The surface that the binder covered on the DUF4279 domain-containing protein from Cohnella was made up of loops, short stretches of helix and a few strand residues, with aromatic, aliphatic and charged side chains lying side by side. The binder was a 66-residue minibinder that laid its second helix across this surface. All structures and effects on binding described here were computed, not measured, and may be mistaken.

Target sequence: MSTRLLSESLVRERFPHLRYVRIHTSGKQTATIYAWDDQLELREEDRANLLKFASAYLTPFVCFNVKPYGQTREERVPAAPEVPDDVREAAMNRGSDLHDIIDVVDRMLAGGRISFDRYDRTNAVVYLTIRSTLPISPIERELIGLYLYELLPLGTQSSVQYI

Starting binder: QELSFEEYEKDPEYFLAVITLYNLADKLGGSDVEAFRKAVEEMKKHDPEEAKKLEKIVDVYEKEQQ

A model of the two together, with the target as the first chain:
Amino acid sequence: MSTRLLSESLVRERFPHLRYVRIHTSGKQTATIYAWDDQLELREEDRANLLKFASAYLTPFVCFNVKPYGQTREERVPAAPEVPDDVREAAMNRGSDLHDIIDVVDRMLAGGRISFDRYDRTNAVVYLTIRSTLPISPIERELIGLYLYELLPLGTQSSVQYI
Amino acid sequence: QELSFEEYEKDPEYFLAVITLYNLADKLGGSDVEAFRKAVEEMKKHDPEEAKKLEKIVDVYEKEQQ
């Protein structure tokens, strides 16, 4: 099972001639790979090979689409978030489990702790709770959401309850 | 002692495996047990070690349905 960051890394390793690679998910077990070579083109050979690779190797339950990298602008794909080294390292570790995800987030919480509630199969949403004795600002909440996006499997989303 | 299926769903060590099982079973379709067994077989093609983990969980689920 691969995160967004690990999936991008695996694509770049397999297709080093694709100079521009962005993977994006809005959840619901789907993801899009945006790619260009150094001529700013997505040749049909590359599109077909990339789709085959992603479907067979990255995340077997994700429905992948492959599009030219230039469509990131037209489809308003958000810029990849900047994440701390701890988050990046955990996201890149193929062997990570929920303990590892919880530990990374807990280290970022002063006086707080994150725990798992449930998984919504229909919408591919992981529900989590943060219990904190200290107020957690809207900016911190947004950052936690971005970190969970990178830490959870590609094709899923998170929803966090603060108490 | 062996975990129940509900305990696997909440266990941090098995949580991501259960997510994988659910998502792959939903993609493959069928009745609950049939879909879960299809998911195990599909995972064997991609990651045999993860497939062993999934199969353990499915065996527990199947026993609880009886």

Each candidate was made from the running best, initially the starting binder, and compared with it. Replacements always refer to the binder.

The first candidate was Y22H+N23S. Binder Tyr22 had rested against target Tyr119 and Arg121, while Asn23 had hydrogen-bonded to target Gln29 and Tyr119 and touched Phe61. Introducing the pair gave a predicted decline in binding. No reliable bound arrangement emerged. The smaller side chains may have fallen short of their partners, though their effects could not be separated.

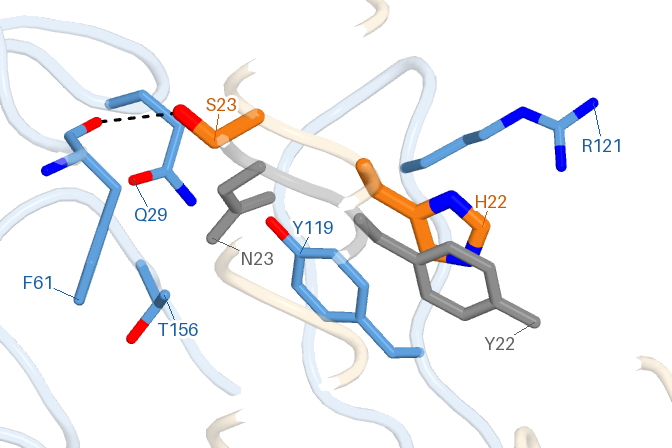
Y22H+N23S near target Gln29, Phe61, Tyr119 and Arg121, with old side chains gray, new ones orange and target residues blue, as in all close-ups. In every panel, a dashed line is a polar contact in that particular model; the text goes by what most predictions agree on, which may be fewer bonds.

Y22W+D26Y replaced the same tyrosine along with binder Asp26, which had formed a salt bridge with target Arg121. There was reason to expect much weaker binding. The binder could not be placed with confidence. Two bulky rings may have crowded the arginine while removing its charge partner.

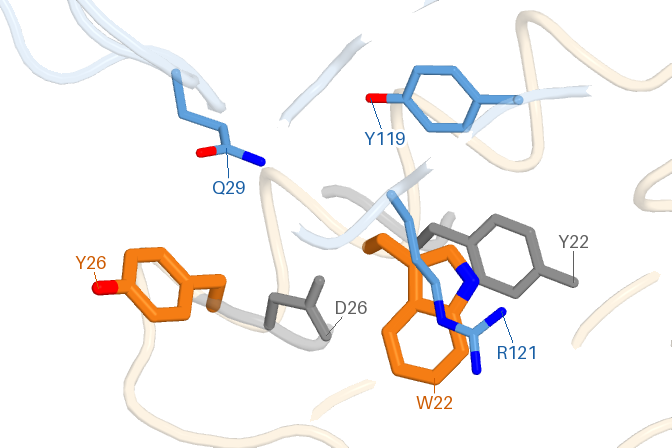
Y22W+D26Y with target Gln29, Tyr119 and Arg121.

The binder was next changed by F15L, early in the second helix, where Phe15 had lain against target Leu98, Phe116 and Val126. What followed was a predicted enhancement of binding. Leu15 met target Phe116 and Tyr119, and binder Asn23 lost its hydrogen bond to Tyr119. A smaller, branched hydrophobe perhaps fitted more easily beside those rings. This candidate became the running best.

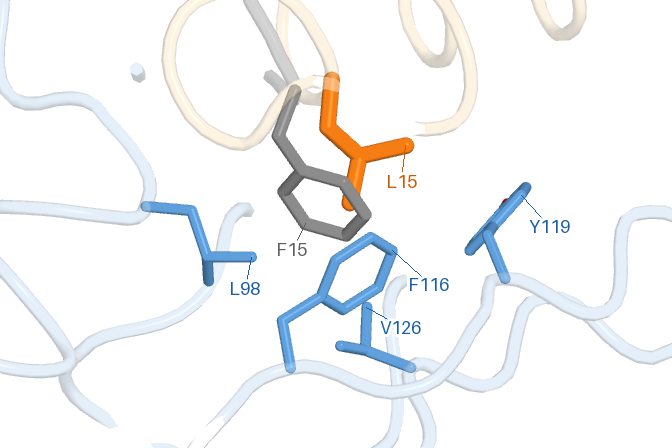
F15L among target Leu98, Phe116, Tyr119 and Val126.

D26Y was then tried alone. In the running best, binder Asp26 had a hydrogen bond to target Gln29 as well as its salt bridge to Arg121. The replacement brought a steep decline in modelled binding and left no dependable pose. A large neutral ring could not reproduce the charge pairing, so a short acidic side chain probably suited this spot.

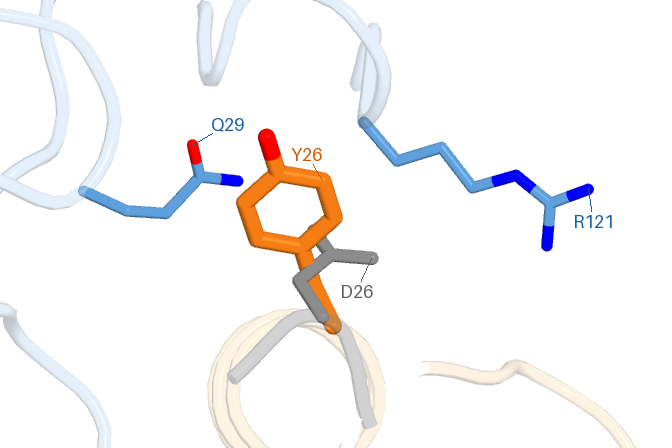
D26Y beside target Gln29 and Arg121.

E13H+H46D altered two separate sites. Binder Glu13, in a loop, had only grazed target Asp97 and His99, while His46, in the third helix, had leaned on target Tyr57 and hydrogen-bonded with it and with Arg94. Binding was expected to be far weaker. The complex was too uncertain to read contacts from. Losing the ring against Tyr57 was one possible cause, but E13H could equally have contributed.

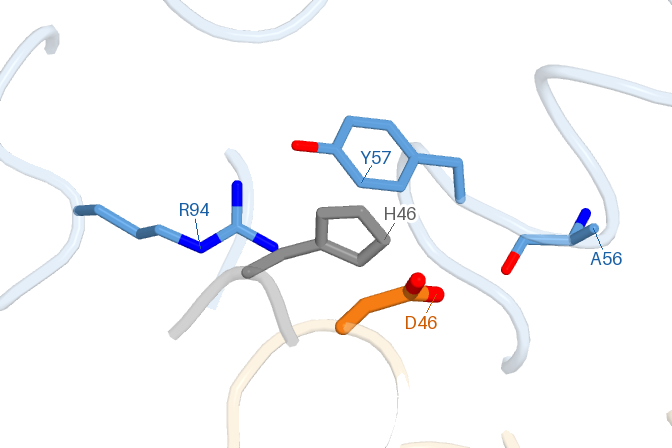
H46D with target Ala56, Tyr57 and Arg94.

L16F+K27M changed both ends of the second helix. Binder Leu16 had touched target Asp97 and Pro153, and Lys27 had by now only brushed target Thr59, Val62 and Cys63. The predicted consequence was enhanced binding. Phe16 kept the leucine's partners and also reached target Met1, Leu98, Ile101 and Leu152, apparently filling a hydrophobic pocket. Met27 settled on target Phe61, and binder Pro12 gained contact with Phe116. Both replacements added nonpolar packing, and both entered the running best.

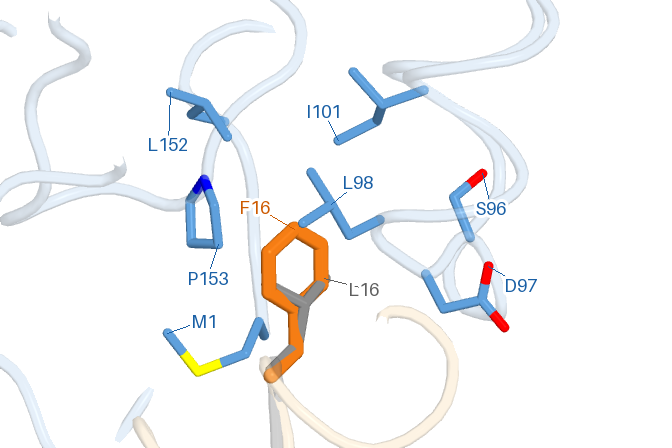
L16F among target Met1, Asp97, Leu98, Ile101, Leu152 and Pro153.

E9L replaced a glutamate in the binder's first helix that had made only glancing contact with target Phe116 and Tyr119. Introducing it produced a large drop in predicted binding. Leu9 still hardly reached Phe116. Elsewhere, binder Asn23 lost its hydrogen bond to target Gln29, while Leu15 and Phe16 picked up target Leu98 and Ser96, respectively. These shifts did not readily explain so large an effect.

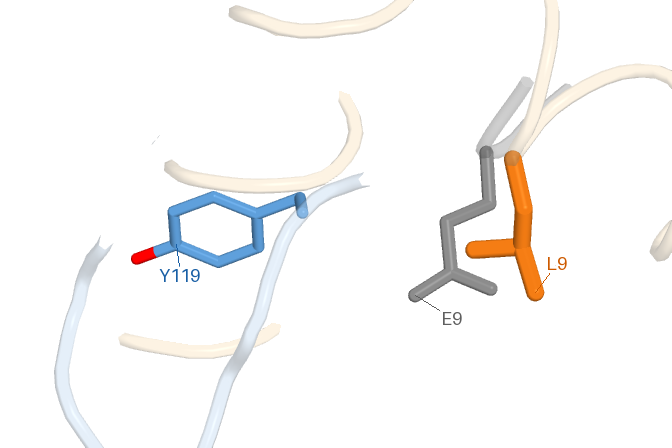
E9L near target Tyr119.

E9S+F16Y combined a change at that peripheral glutamate with a hydroxyl on binder Phe16, the ring in the Leu98 pocket. There was reason to expect a much weaker complex. Ser9 remained marginal, Tyr16 held on to target Met1 alone, and binder Pro12 lost its backbone hydrogen bond to Leu98. The pocket may have had no room for a polar tip, although the loss of Glu9 was also a suspect.

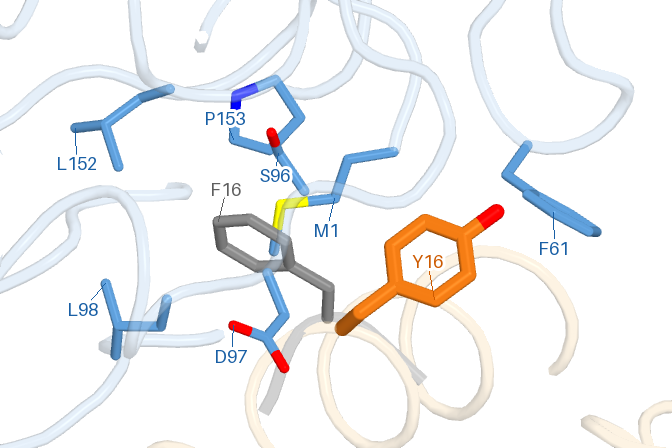
F16Y with target Met1, Asp97, Leu98, Leu152 and Pro153.

In K10H+P12A, the old binder Lys10 had scarcely met target Phe116, whereas Pro12 had bonded backbone to backbone with Leu98 and nestled against Leu98, His99, Ile102 and Phe116. No net effect on binding was predicted. His10 stayed at the fringe. Ala12 gave up Ile102 and Phe116 but kept the backbone bond and added one to His99, which may have offset the lost packing. The running best stood.

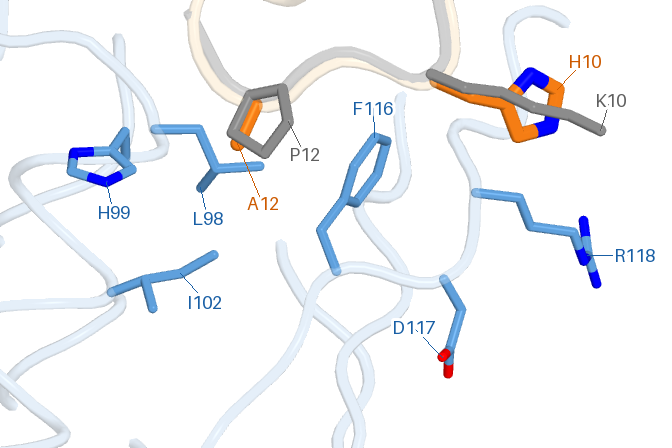
K10H+P12A with target Leu98, His99, Ile102 and Phe116.

F16L returned the binder's pocket residue, until then in contact with target Leu98, Ile101, Leu152 and their neighbors, to the original leucine while keeping Met27. The calculation gave a sharp decline in binding. Leu16 reached only target Met1, Asp97 and Pro153, and binder Pro12, Leu15 and Asn23 each lost an interaction. As a lone replacement, it showed that the phenylalanine mattered in this design, probably because its ring extended deeper into the pocket.

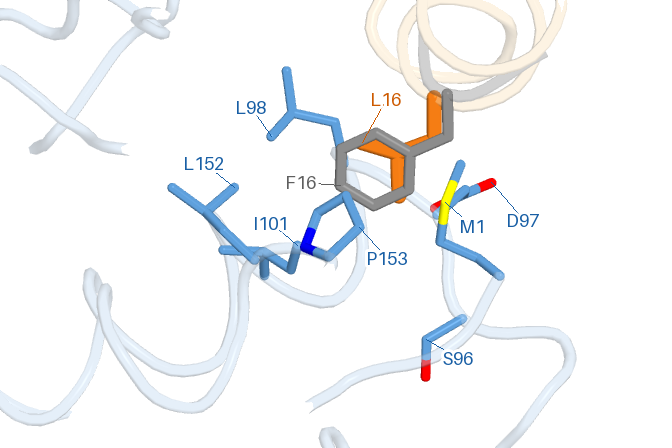
F16L among target Met1, Asp97, Leu98, Ile101, Leu152 and Pro153.

F16K+N23Q replaced the same pocket ring together with binder Asn23, which had touched target Gln29 and Phe61 and hydrogen-bonded to Gln29 and the Phe61 backbone. Much weaker binding was expected, and no credible pose was found. Burying a lysine charge among hydrophobic side chains would be costly, and the longer amide may have added to the trouble.

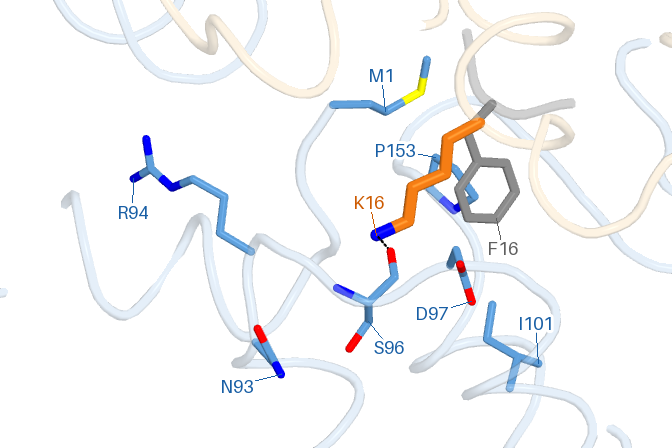
F16K with target Met1, Asp97, Ile101 and Pro153.

E9R+A25T involved two binder residues at the rim, Glu9 just within reach of target Phe116 and Tyr119, and Ala25 of Arg121. What followed was a severe impairment of modelled binding. Neither new side chain made more than a passing contact, so the interface offered no explanation. Every candidate lacking Glu9 had fared badly, hinting at a role in the binder's own fold or charge balance.

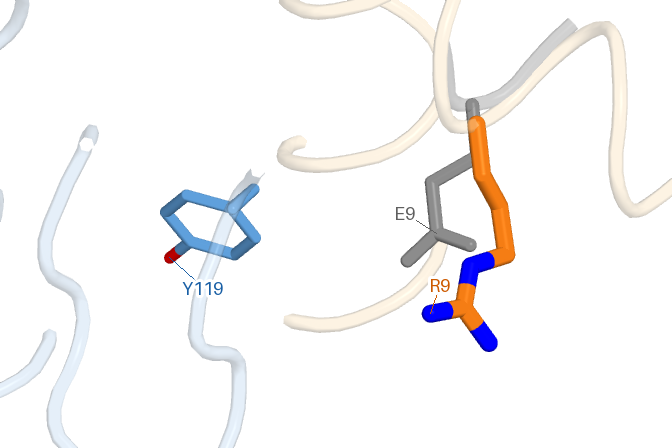
E9R near target Tyr119.

L15M+N23Q lengthened binder Leu15, then seated on target Phe116, Tyr119 and Val126, and Asn23, the hydrogen-bonding partner of Gln29 and Phe61. With these introduced, predicted binding fell steeply. Met15 touched Leu98 and Phe116 but not Tyr119 or Val126, and Gln23 still bonded with Gln29 but no longer with the Phe61 backbone. Either longer side chain could have spoiled a close fit.

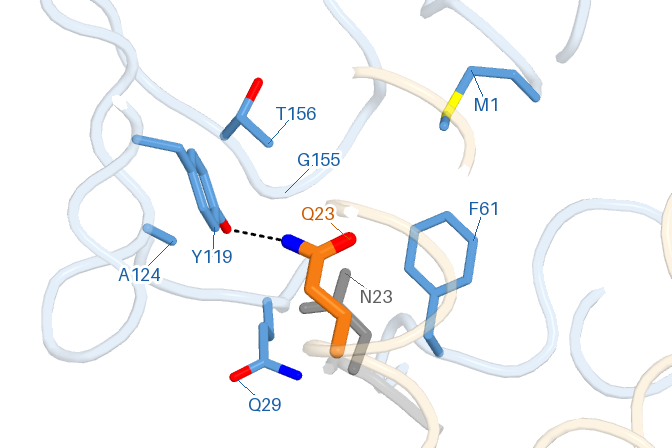
N23Q with target Gln29, Phe61 and Tyr119.

The next candidate was A25E+H46I. Binder Ala25 had lain at the edge of target Arg121, and His46 had rested on Tyr57 and Pro60 with a hydrogen bond to the Ala56 backbone. There was reason to expect stronger binding. Glu25 formed a salt bridge with Arg121, and Ile46 pressed against Tyr57 and Arg94. Binder Ala39 and Asp47 also came into contact with target Phe61 and Arg94, respectively. The charge pair, a better-seated third helix or both could have been responsible, and the two replacements were carried forward.

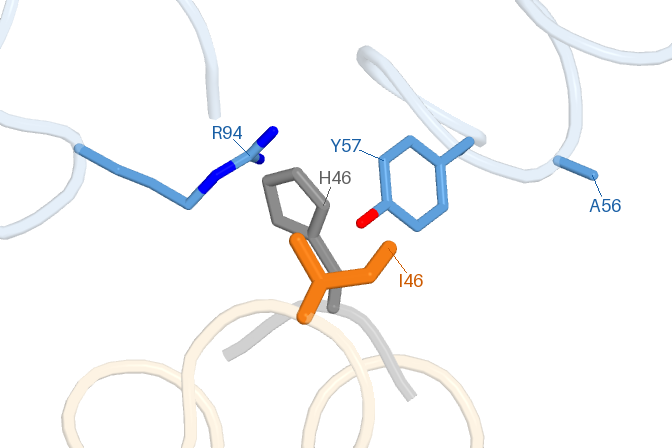
H46I with target Ala56, Tyr57 and Arg94, the old binder superimposed on the new pose.

I19L+E25R changed binder Ile19, which had sat between target Met1 and Tyr119, and Glu25, the partner of Arg121. A large impairment of binding was predicted. Leu19 retained only Tyr119, Arg25 put a positive charge close to Arg121, and binder Phe16 and Asn23 lost packing against target Leu152 and Gln29, respectively. Repulsion and the altered branching at position 19 were both plausible causes.

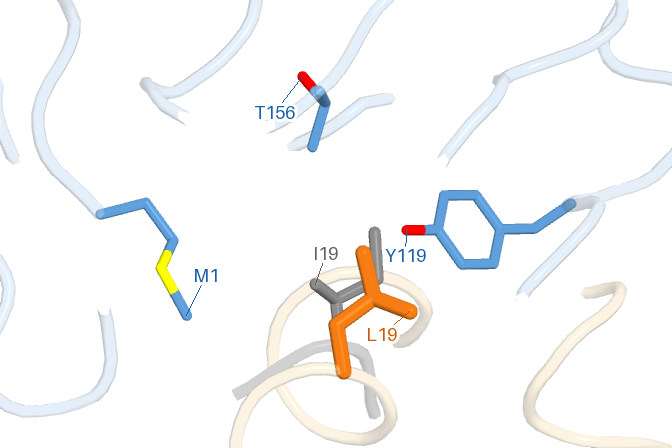
I19L with target Met1, Tyr119 and Thr156.

Y22L+N23Q took the ring from binder Tyr22, which had covered target Tyr119 and Arg121, and extended Asn23, then bonded with Gln29 and touching Phe61. The result was a marked decline in computed binding. Both new residues kept the same neighbors, but the hydrogen bond to Gln29 disappeared, and leucine offered Arg121 no aromatic face. Glutamine at position 23 had repeatedly accompanied poor predictions, though it was never tried alone.

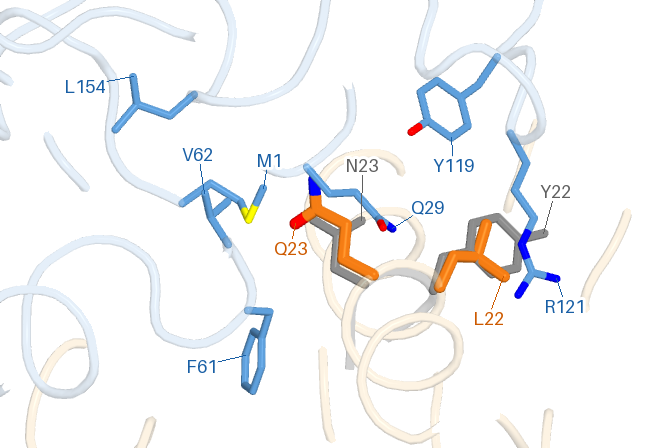
Y22L+N23Q with target Gln29, Phe61, Tyr119 and Arg121.

F16M+E25F removed both the binder's ring in the Leu98 pocket and its glutamate salt bridge to target Arg121. Binding was expected to be much weaker, and the binder found no well-defined position. Flexible methionine may have filled the pocket less well than a flat ring, though Phe25 could have shared the blame.

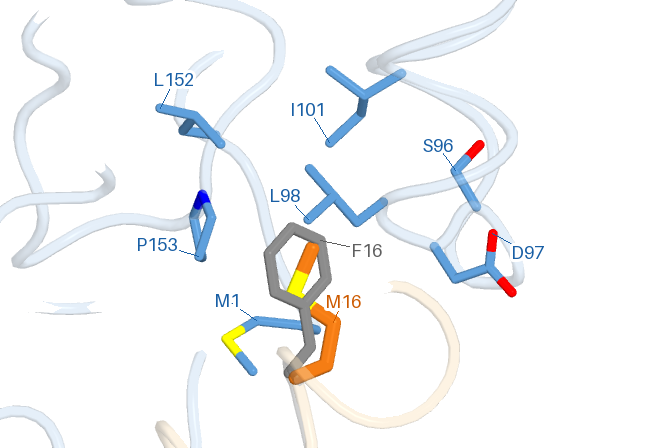
F16M among target Met1, Asp97, Leu98, Ile101, Leu152 and Pro153.

L24S+E25A shortened binder Leu24, which had leaned on target Phe61, and Glu25, which had paired with Arg121. The predicted effect on binding was an enhancement. Ser24 still touched Phe61, while Ala25 hardly reached Arg121. Binder Met27 spread onto target Val62 and Cys63, and Leu28 met Phe61 as Thr20 left it. Less bulk may have let this end of the helix settle closer, and the Glu25 salt bridge appeared dispensable. This candidate became the running best.

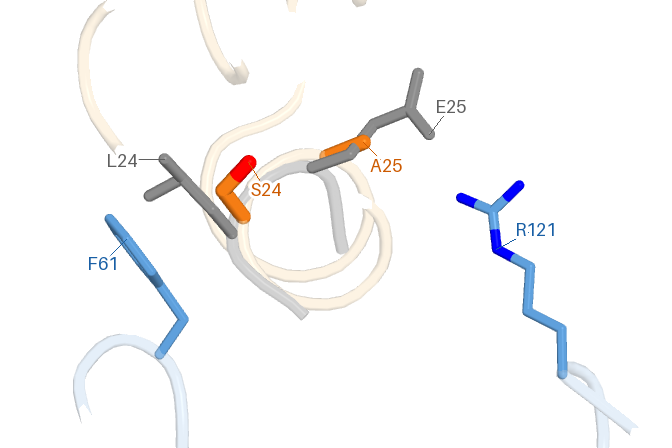
L24S+E25A with target Phe61 and Arg121.

K53M replaced a lysine in the binder's fourth helix that had formed a salt bridge with target Asp97. Introducing it gave no appreciable shift in predicted binding. Met53 made no lasting contact with the target, while binder Ile19 gained Thr156. The charge pair probably contributed little, as is common where water competes for both partners. Lys53 was kept.

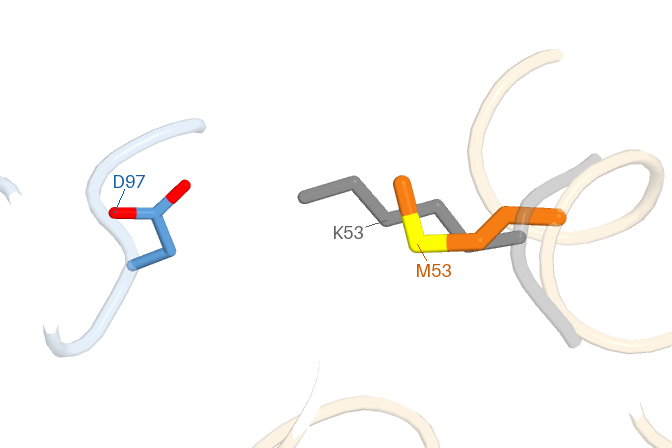
K53M near target Asp97.

The overall best design carried F15L+L16F+L24S+K27M+H46I, with position 25 back at alanine. It had a confidently modelled interface and was predicted to bind far better than the starting binder.

Final binder: QELSFEEYEKDPEYLFAVITLYNSADMLGGSDVEAFRKAVEEMKKIDPEEAKKLEKIVDVYEKEQQ

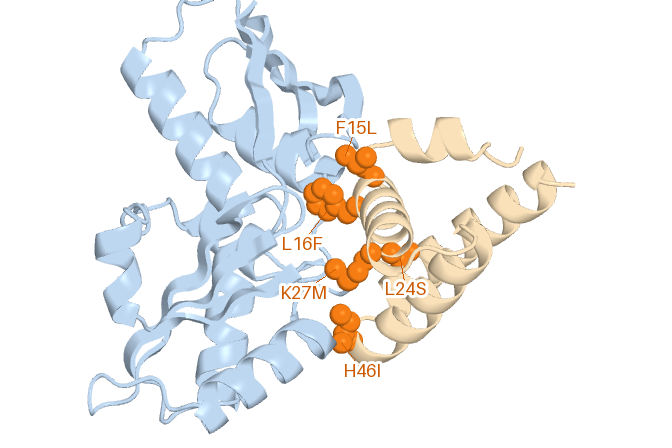
The final complex, with the target pale blue, the binder pale orange and side chains that differ from the start as orange spheres.

The predictions favored a hydrophobic core along the binder's second helix. Phenylalanine suited position 16, in the target pocket of Leu98, Ile101, Leu152 and Pro153, and leucine did better than phenylalanine at 15, against Phe116, Tyr119 and Val126. Ile19 and Tyr22 covered target Tyr119, while position 12 supplied a backbone hydrogen bond to Leu98 with either proline or alanine. Around target Phe61 and Tyr57, the favored designs had a small residue at 24, methionine at 27 and isoleucine at 46, each introduced as part of a pair.

Among the binder's polar residues, the predictions favored keeping Asp26 opposite target Arg121, Asn23 beside Gln29 and, for unclear reasons, Glu9. The salt bridges from positions 25 and 53 appeared optional. The clearest things to avoid were leucine at 9 or 16 and tyrosine at 26. Paired replacements also argued, less directly, against polar, charged or flexible side chains at 16, changes to Tyr22 or Asn23, and a positive charge facing Arg121.